The starting design is a nanobody (VHH) that sits with its CDR2 against the helices of EptO, a GspS family pilot lipoprotein of the Escherichia coli type II secretion system. CDR1 and CDR3 reach a neighbouring loop.

Target sequence: STVPPSEQLEKMASIVSATRYLKMRCNRSDLPDEQSILNVANRIAIGKGWQSLTQEDIRKHSDDIYVRLTRDSTPEYIKCREFNRRLVPFIGELLARGRG

Starting nanobody: QVQLQESGGGLVQPGGSLRLSCTASESISTIKAMGWYRQISGKERELVARIPISYYFTDYSDSVKGRFTITRDNTKNTVYLQMNSLKRGDTAVYYCNAERYINGERYDIWGQGTQVTVSS

Predicted starting complex, target first:
């Protein structure tokens, strides 16, 4: 069924924020800058038919999530492991553009 | 002390729907994820659905994917489980769960459980 707009935003912003966390806190210096991450996330949202999301909405919400991630008392290695595992498809898309 | 209050269980016919709610008594910085487990009579407690508090990466058991949806409302310290297309095999006691981390170690909080019965 159709995913509601608020959930669309939460999901895409979580992907962006977790990718930023990998770059900044999990030694993934191979990942590109925030604008590149946002461009790929926006393209994926468009491909899913999530036309109500703007790149600016995703950016703003991802900033909120990032603050929560940095204050989250879950051990950093657990967050890094979870994000590396869960973001494999997104990172693949992200790095393919850099190679290409 | 954090307590979990569950609601929304009951009796429903096959193919029906129910929505479970679980509210944490306070917003606690040590709670990192919430969700539901269930215990089918005669079996061990198993994961149903899980959602972190800080981000939206959900987990589901294979048996419920596509039928159940977990969501959260951080302003109410509440998670919801929408259960659609219920089957007799979904009959179980459903327990709310909160995952805590204290000094790097995980400690779980459990609700009292709510009965879901799928029967014609």
């Amino acid at each position: 069924s159709t995913v509601p707009p608020s959930e669309q935003l939460e999901k895409m912003a979580s992907i962006v924020s977790a990718t930023r966390y990998l770059k900044m806190r999990c030694n993934r210096s191979d990942l590109p800058d925030e604008q590149s991450i946002l461009n790929v996330a926006n393209r994926i949202a468009i491909g899913k038919g999530w036309q109500s999301l703007t790149q600016e909405d995703i950016r703003k919400h991802s900033d909120d999530i990032y603050v929560r991630l940095t204050r989250d008392s879950t051990p950093e290695y657990i967050k890094c492991r979870e994000f590396n595992r869960r973001l494999v498809p997104f990172i693949g898309e992200l790095l393919a553009r850099g190679r290409g | 002390q954090v307590q979990l209050q569950e609601s929304g269980g009951g009796l429903v016919q096959p193919g029906g729907s129910l929505r479970l709610s679980c509210t944490a008594s306070e917003s606690i910085s040590t709670i990192k994820a919430m969700g539901w487990y269930r215990q089918i009579s005669g079996k061990e407690r198993e994961l149903v659905a899980r959602i972190p508090i800080s981000y939206y990466f959900t987990d589901y058991s294979d048996s419920v994917k596509g039928r159940f949806t977990i969501t959260r409302d951080n302003t109410k310290n509440t998670v919801y489980l929408q259960m659609n297309s219920l089957k007799r095999g979904d009959t179980a006691v459903y327990y709310c769960n909160a995952e805590r981390y204290i000094n790097g170690e995980r400690y779980d909080i459990w609700g009292q459980g709510t009965q879901v019965t799928v029967s014609s």

All structures and effects here come from computational prediction, not from measurement. Numbering is sequential along each chain and follows no antibody scheme.

In the binder's CDR2, S54 hydrogen bonds to target D72, and Y55, Y56 and F57 lay their rings against the helices. Binder D59 forms a salt bridge with target R86, while binder K32 and Y101 meet target T74. Every mutation is made in the binder, and each trial is compared with the incumbent, the best design so far.

## Trial 1

What do Y56R, F57L and D59G do in CDR2?

Prediction: The effect is strongly negative, and no reliable pose emerges. In the incumbent, Y56 rests on target E7, E10 and K11, F57 reaches target F83 and R86, and D59 pairs with that same arginine. Losing both rings and the salt bridge probably removes too much support.

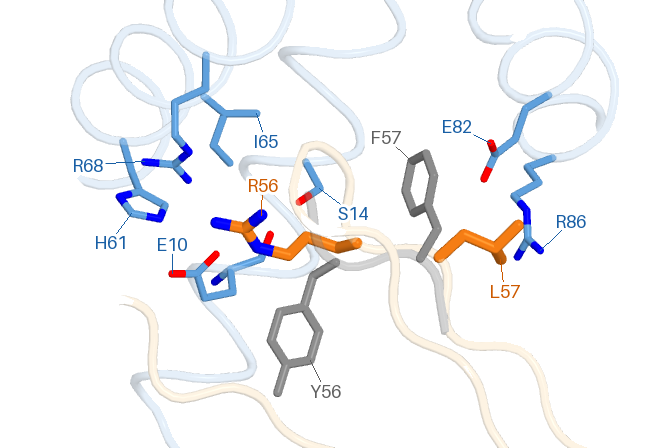
F57L and Y56R are overlaid on the earlier pose near target E10, S14 and R86, with old side chains gray, new ones orange and target residues blue. The close-ups each come from a single predicted structure, whose polar contacts are dashed; the description keeps to bonds found in a majority of the models.

## Trial 2

How does the design fare with K32W, Y55Q and Y56E?

Prediction: A large negative effect follows, leaving the placement uncertain. The original K32 touches target T74, and Y55 packs against target L69, E82 and F83. Glutamine may cover that patch poorly, and glutamate at 56 could repel target E7 and E10.

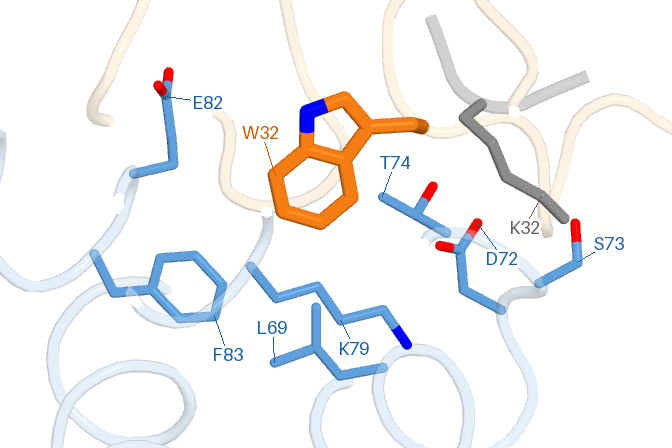
K32W is shown with target D72, T74 and E82.

## Trial 3

What if S29Y in CDR1 accompanies D59Y?

Prediction: The result is sharply negative. Binder S29 only grazes target S73, whereas D59 offers target R86 an opposite charge. Losing that pairing is a plausible cause, but neither tyrosine can be placed with confidence.

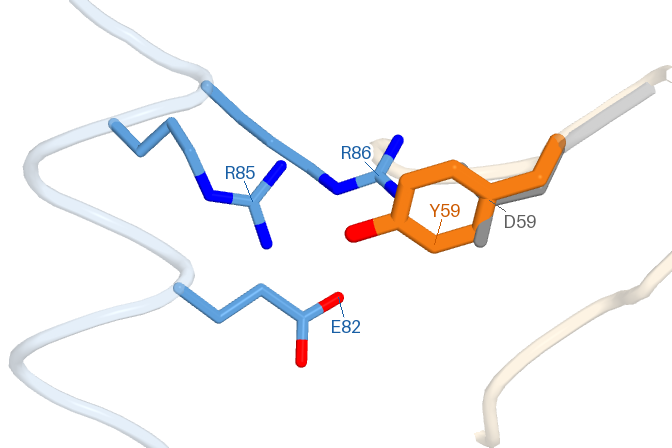
D59Y is overlaid on the earlier pose beside target E82, R85 and R86.

## Trial 4

What comes of R50K with Y55N?

Prediction: This pair has a strongly negative effect and no dependable pose. Lysine keeps the positive charge that binder R50 holds near target R86. Asparagine is the more drastic change, and may be too small and polar for target L69 and F83.

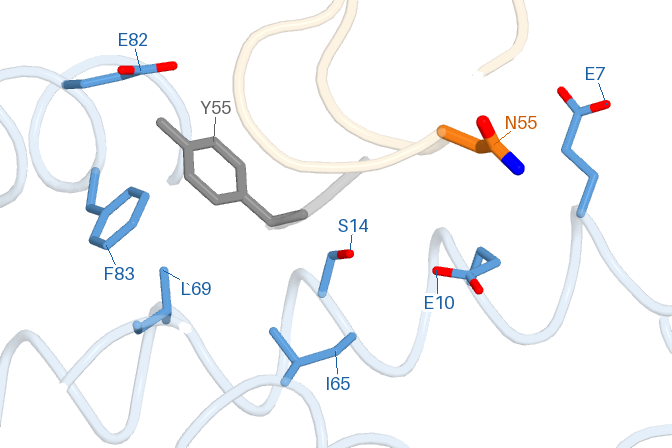
Y55N is overlaid on the earlier pose near target L69, E82 and F83.

## Trial 5

How do R50H, Y55E and T58Q affect the design?

Prediction: Their effect is heavily negative, and the new contacts are unresolved. Binder R50 and T58 start beside target R86, T58 making a backbone hydrogen bond. Y55 hydrogen bonds to target E82, so a glutamate there could turn attraction into repulsion.

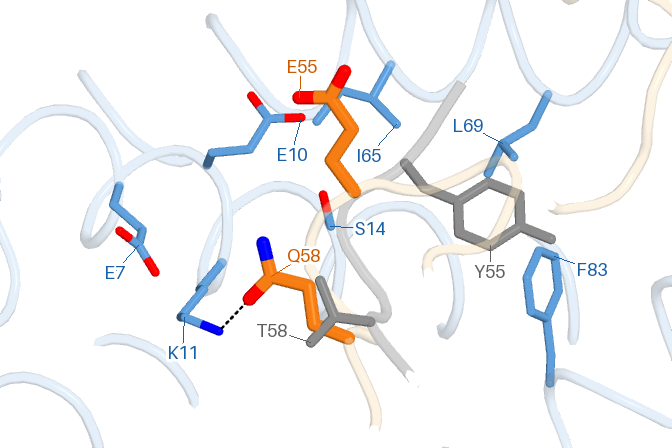
Y55E and T58Q appear with target S14, L69 and F83.

## Trial 6

What happens with Y55K and F57W?

Prediction: The effect is negative by a wide margin, with no trustworthy pose. Lysine could in principle pair with target E82, but lacks the ring that covers target L69 and F83. Tryptophan may also crowd the space F57 occupies between target S14 and R86.

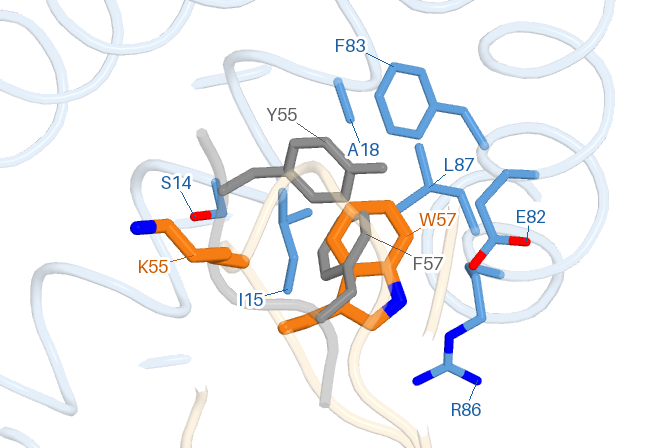
F57W and Y55K appear among target S14, E82, F83 and R86.

## Trial 7

What follows from I31F and K32R in CDR1, with N103D in CDR3?

Prediction: The effect is positive, and all three mutations enter the incumbent. Binder R32 keeps the contact with target T74 and adds a salt bridge to target E82, although framework R72 loses its bridge to target E10. Positions 31 and 103 make no stable contact before or after. Arginine's reach is a plausible explanation, but it is not tested alone.

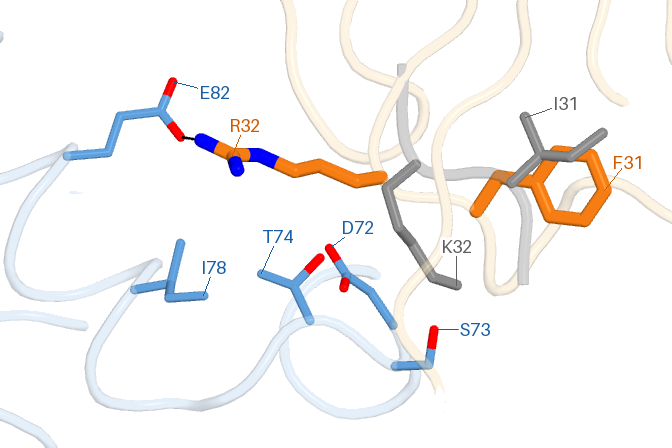
K32R and I31F are shown with target T74, I78 and E82.

## Trial 8

What does removing two hydroxyls, through Y55F and Y101F, do?

Prediction: The effect is about neutral, so the incumbent stays. Binder F55 loses the hydrogen bond to target E82 but still lies against L69 and F83. Binder F101 retains target T74, P75 and I78 and adds packing against S73. Here the rings seem to matter more than their hydroxyls.

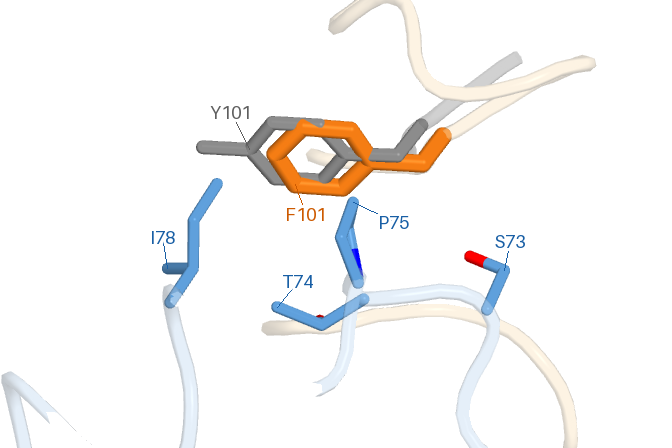
Y101F is shown against target S73, T74, P75 and I78.

## Trial 9

How does the design respond to Y55M, Y56G and Y101E?

Prediction: The response is strongly negative, and the pose becomes uncertain. The mutations strip rings from three target patches, around F83, E10 and P75 respectively. Lost packing is a likely cause, though the individual contributions cannot be separated.

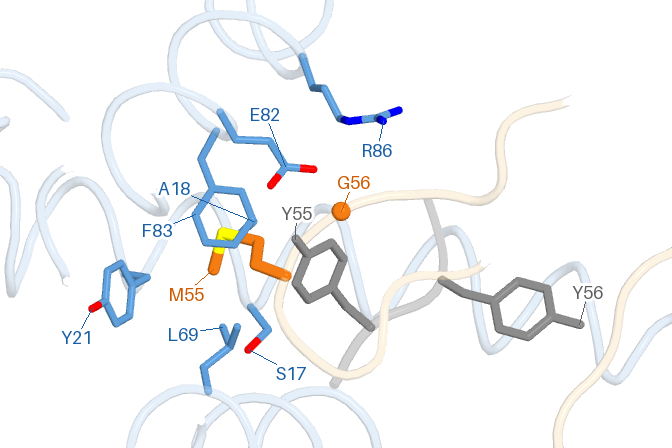
Y55M and Y56G are overlaid on the earlier pose near target A18, L69 and F83.

## Trial 10

What about S54Y together with Y101K?

Prediction: A large negative effect results, without a reliable placement. Binder S54 fits beside target R68 and D72, where tyrosine may be too bulky. Lysine at 101 probably lacks the flat surface that suits target P75 and I78.

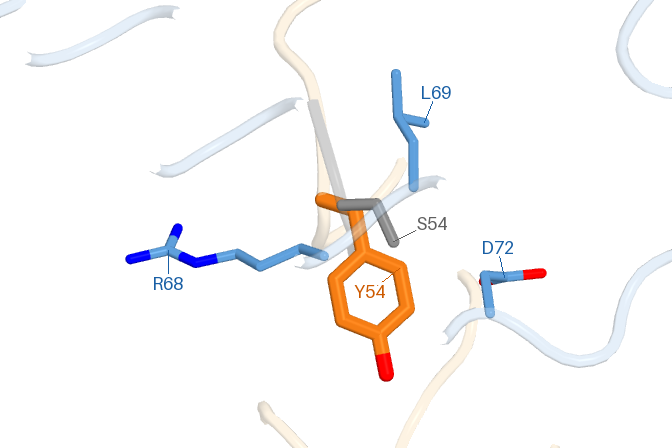
S54Y appears beside target R68, L69 and D72.

## Trial 11

Where do Y55F, F57S and T58Y lead?

Prediction: They have a strongly negative effect, with no settled pose. Binder T58 only brushes target R86, but F57 contacts target S14, I15, A18, F83 and R86, a surface serine could hardly fill. Since Y55F is tolerated in trial 8, suspicion leans toward the other mutations.

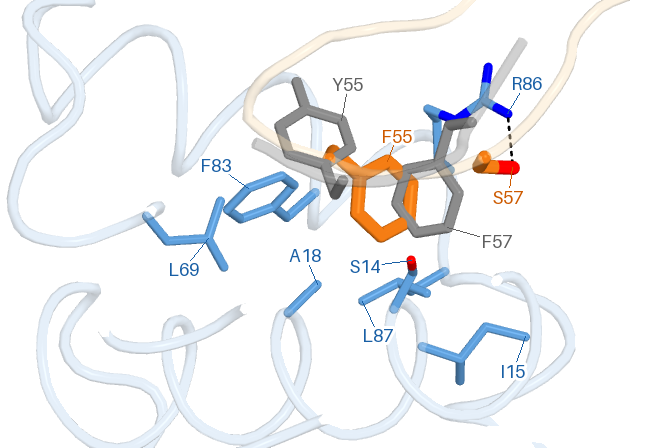
Y55F and F57S are shown with target A18, L69, F83 and R86.

## Trial 12

What is the effect of S54T, Y55F and Y101Q?

Prediction: It is steeply negative, and the new contacts cannot be assigned. Threonine adds a branch near target R68 and D72, while phenylalanine drops the hydroxyl that bonds to target E82. Glutamine removes the ring against target P75 and I78, which may be the important difference from trial 8.

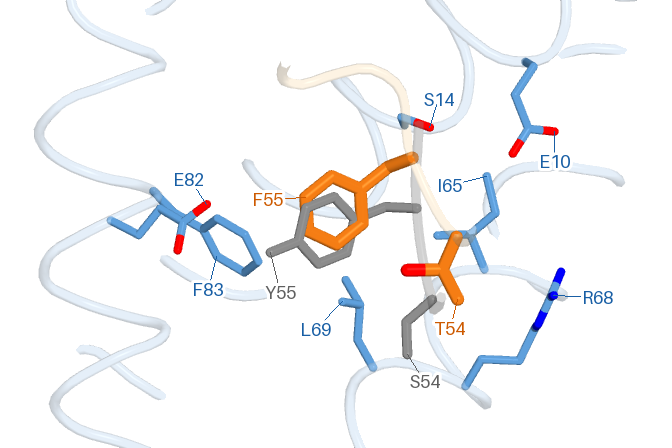
Y55F and S54T appear with target R68, L69, E82 and F83.

## Trial 13

How do Y55D and Y101L compare with the incumbent?

Prediction: The effect is large and negative, leaving no credible pose. Aspartate would bring a like charge toward target E82 and give up ring packing on L69 and F83. Leucine remains hydrophobic but may not match tyrosine's shape against target P75.

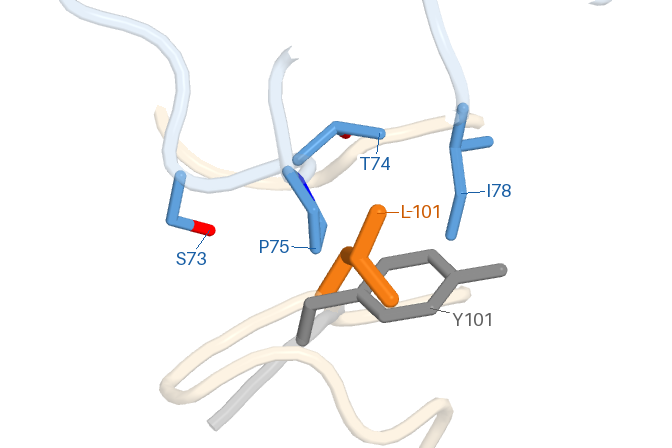
Y101L is overlaid on the earlier pose beside target T74, P75 and I78.

## Trial 14

What changes with F31K and S54L?

Prediction: The net effect is roughly nil, and neither mutation is kept. Position 31 still has no stable target contact. Leucine at 54 trades hydrogen bonds with target R68 and D72 for packing across R68, L69 and D72, and binder T58 gains a backbone hydrogen bond to target R86. These gains may offset the losses.

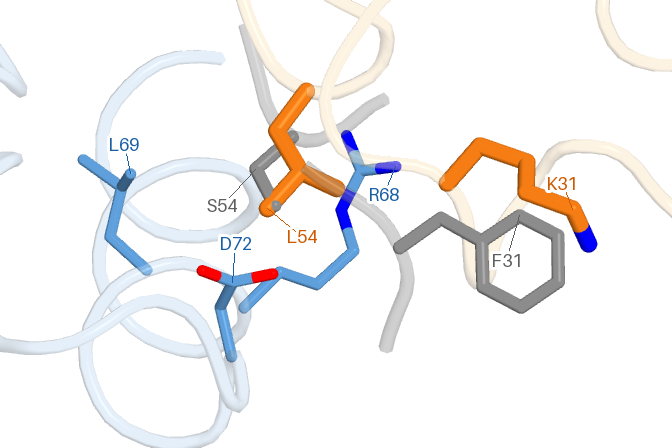
S54L and F31K are shown with target R68, L69 and D72.

## Trial 15

What do S29W, F57L and D59W bring?

Prediction: They bring a strongly negative effect. Binder W29 gains packing on target R68 and binder R50 pairs with target E82, but L57 covers less of the helices than F57. W59 leans on target R86 without the former salt bridge, and binder Y101 loses its backbone hydrogen bond to target S73. The new contacts apparently fail to compensate.

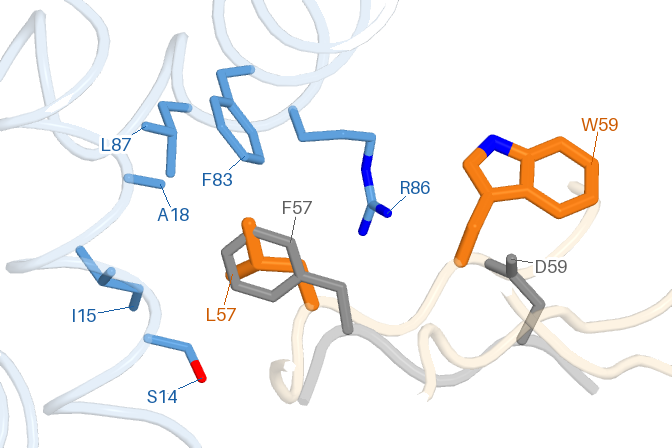
F57L and D59W appear near target S14, F83 and R86.

## Trial 16

What happens when P52R in CDR2 joins Y101F?

Prediction: A positive effect makes this the new incumbent. Binder P52 has no stable contact, whereas R52 forms a salt bridge with target E82, despite lying near target R85 and R86. F101 packs along the target loop, now including S73. Elsewhere, binder R50 is no longer close to target R86, and F57 loses target I15 and A18. The new bridge may explain the gain, though neither mutation is isolated.

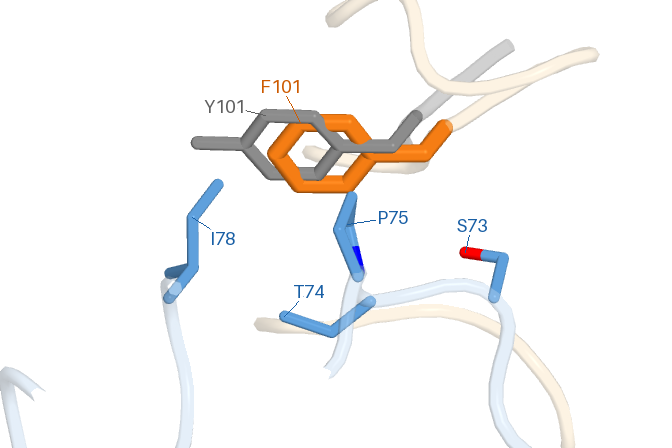
Y101F appears beside target S73, T74, P75 and I78.

## Trial 17

How does S54G combine with Y55F?

Prediction: Together they are strongly negative. Glycine keeps the backbone hydrogen bond to target R68 but loses the packing there and the bond to D72. F55 gives up target E82 while adding contact with S14 and I65, and binder T30 loses its hydrogen bonds to target S73. Each position tolerates losing its hydroxyl in an earlier trial, so the combined loss, or glycine's flexibility, may be responsible.

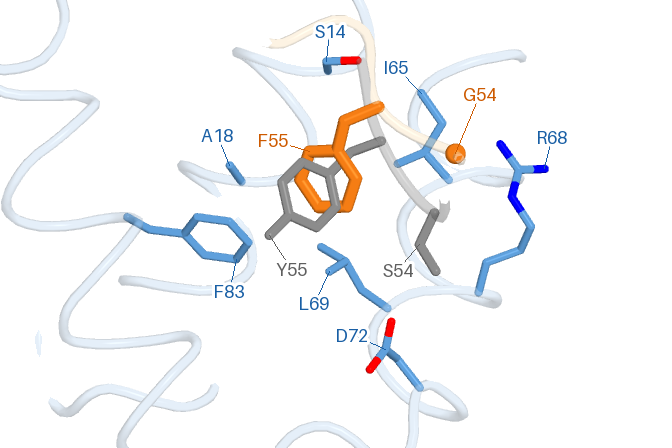
Y55F and S54G are shown with target R68, L69, D72 and F83.

## Trial 18

What results from S54E, Y55M and F101S?

Prediction: The effect is deeply negative, with no convincing pose. Glutamate could repel target D72, the serine's hydrogen bond partner. The other mutations remove the rings that cover target L69, F83, P75 and I78.

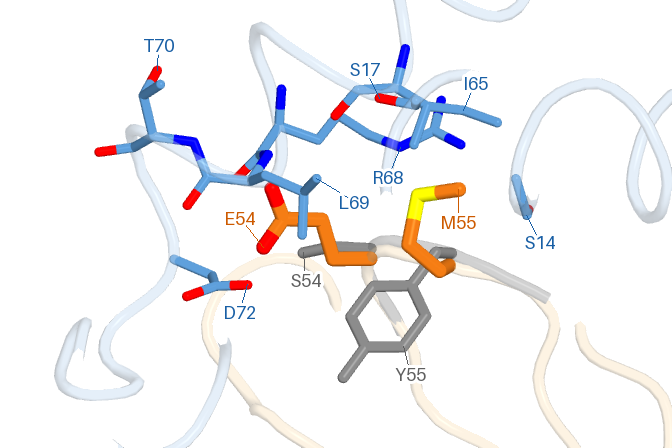
Y55M and S54E are overlaid on the earlier pose near target R68, L69 and D72.

## The best design

The best design carries I31F, K32R, P52R, Y101F and N103D, whose combined predicted effect relative to the start is strongly positive. Its interface is modelled with confidence.

Final nanobody: QVQLQESGGGLVQPGGSLRLSCTASESISTFRAMGWYRQISGKERELVARIRISYYFTDYSDSVKGRFTITRDNTKNTVYLQMNSLKRGDTAVYYCNAERFIDGERYDIWGQGTQVTVSS

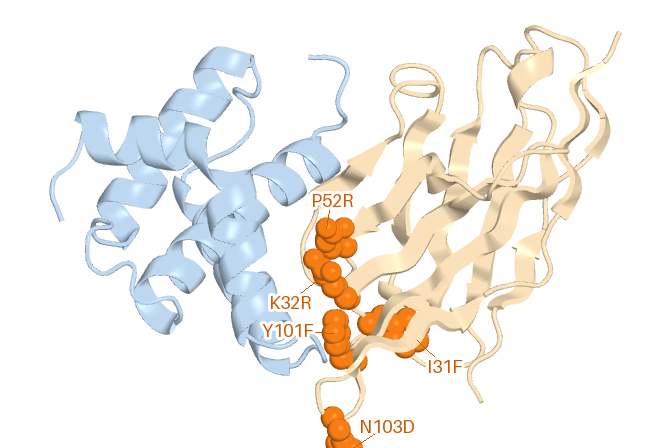
The final complex shows the target in pale blue and the binder in pale orange, with side chains that differ from the start as orange spheres.

## What does this target want from a binder?

The predictions favor an aromatic core in CDR2: Y55 against target L69, E82 and F83, Y56 along target E7, E10 and K11, and F57 on target F83 and R86. They also favor a ring at binder 101, either tyrosine or phenylalanine, over target P75 and I78.

Around that core, they favor arginines at binder 32 and 52 to pair with target E82, and aspartate at 59 for target R86. Serine at 54 suits target D72, though leucine appears tolerable.

They disfavor replacing the rings with small, polar or charged side chains, and variants with leucine or methionine in their place, or without D59, also fare poorly. Because every trial combines mutations, these preferences for individual positions remain inferences.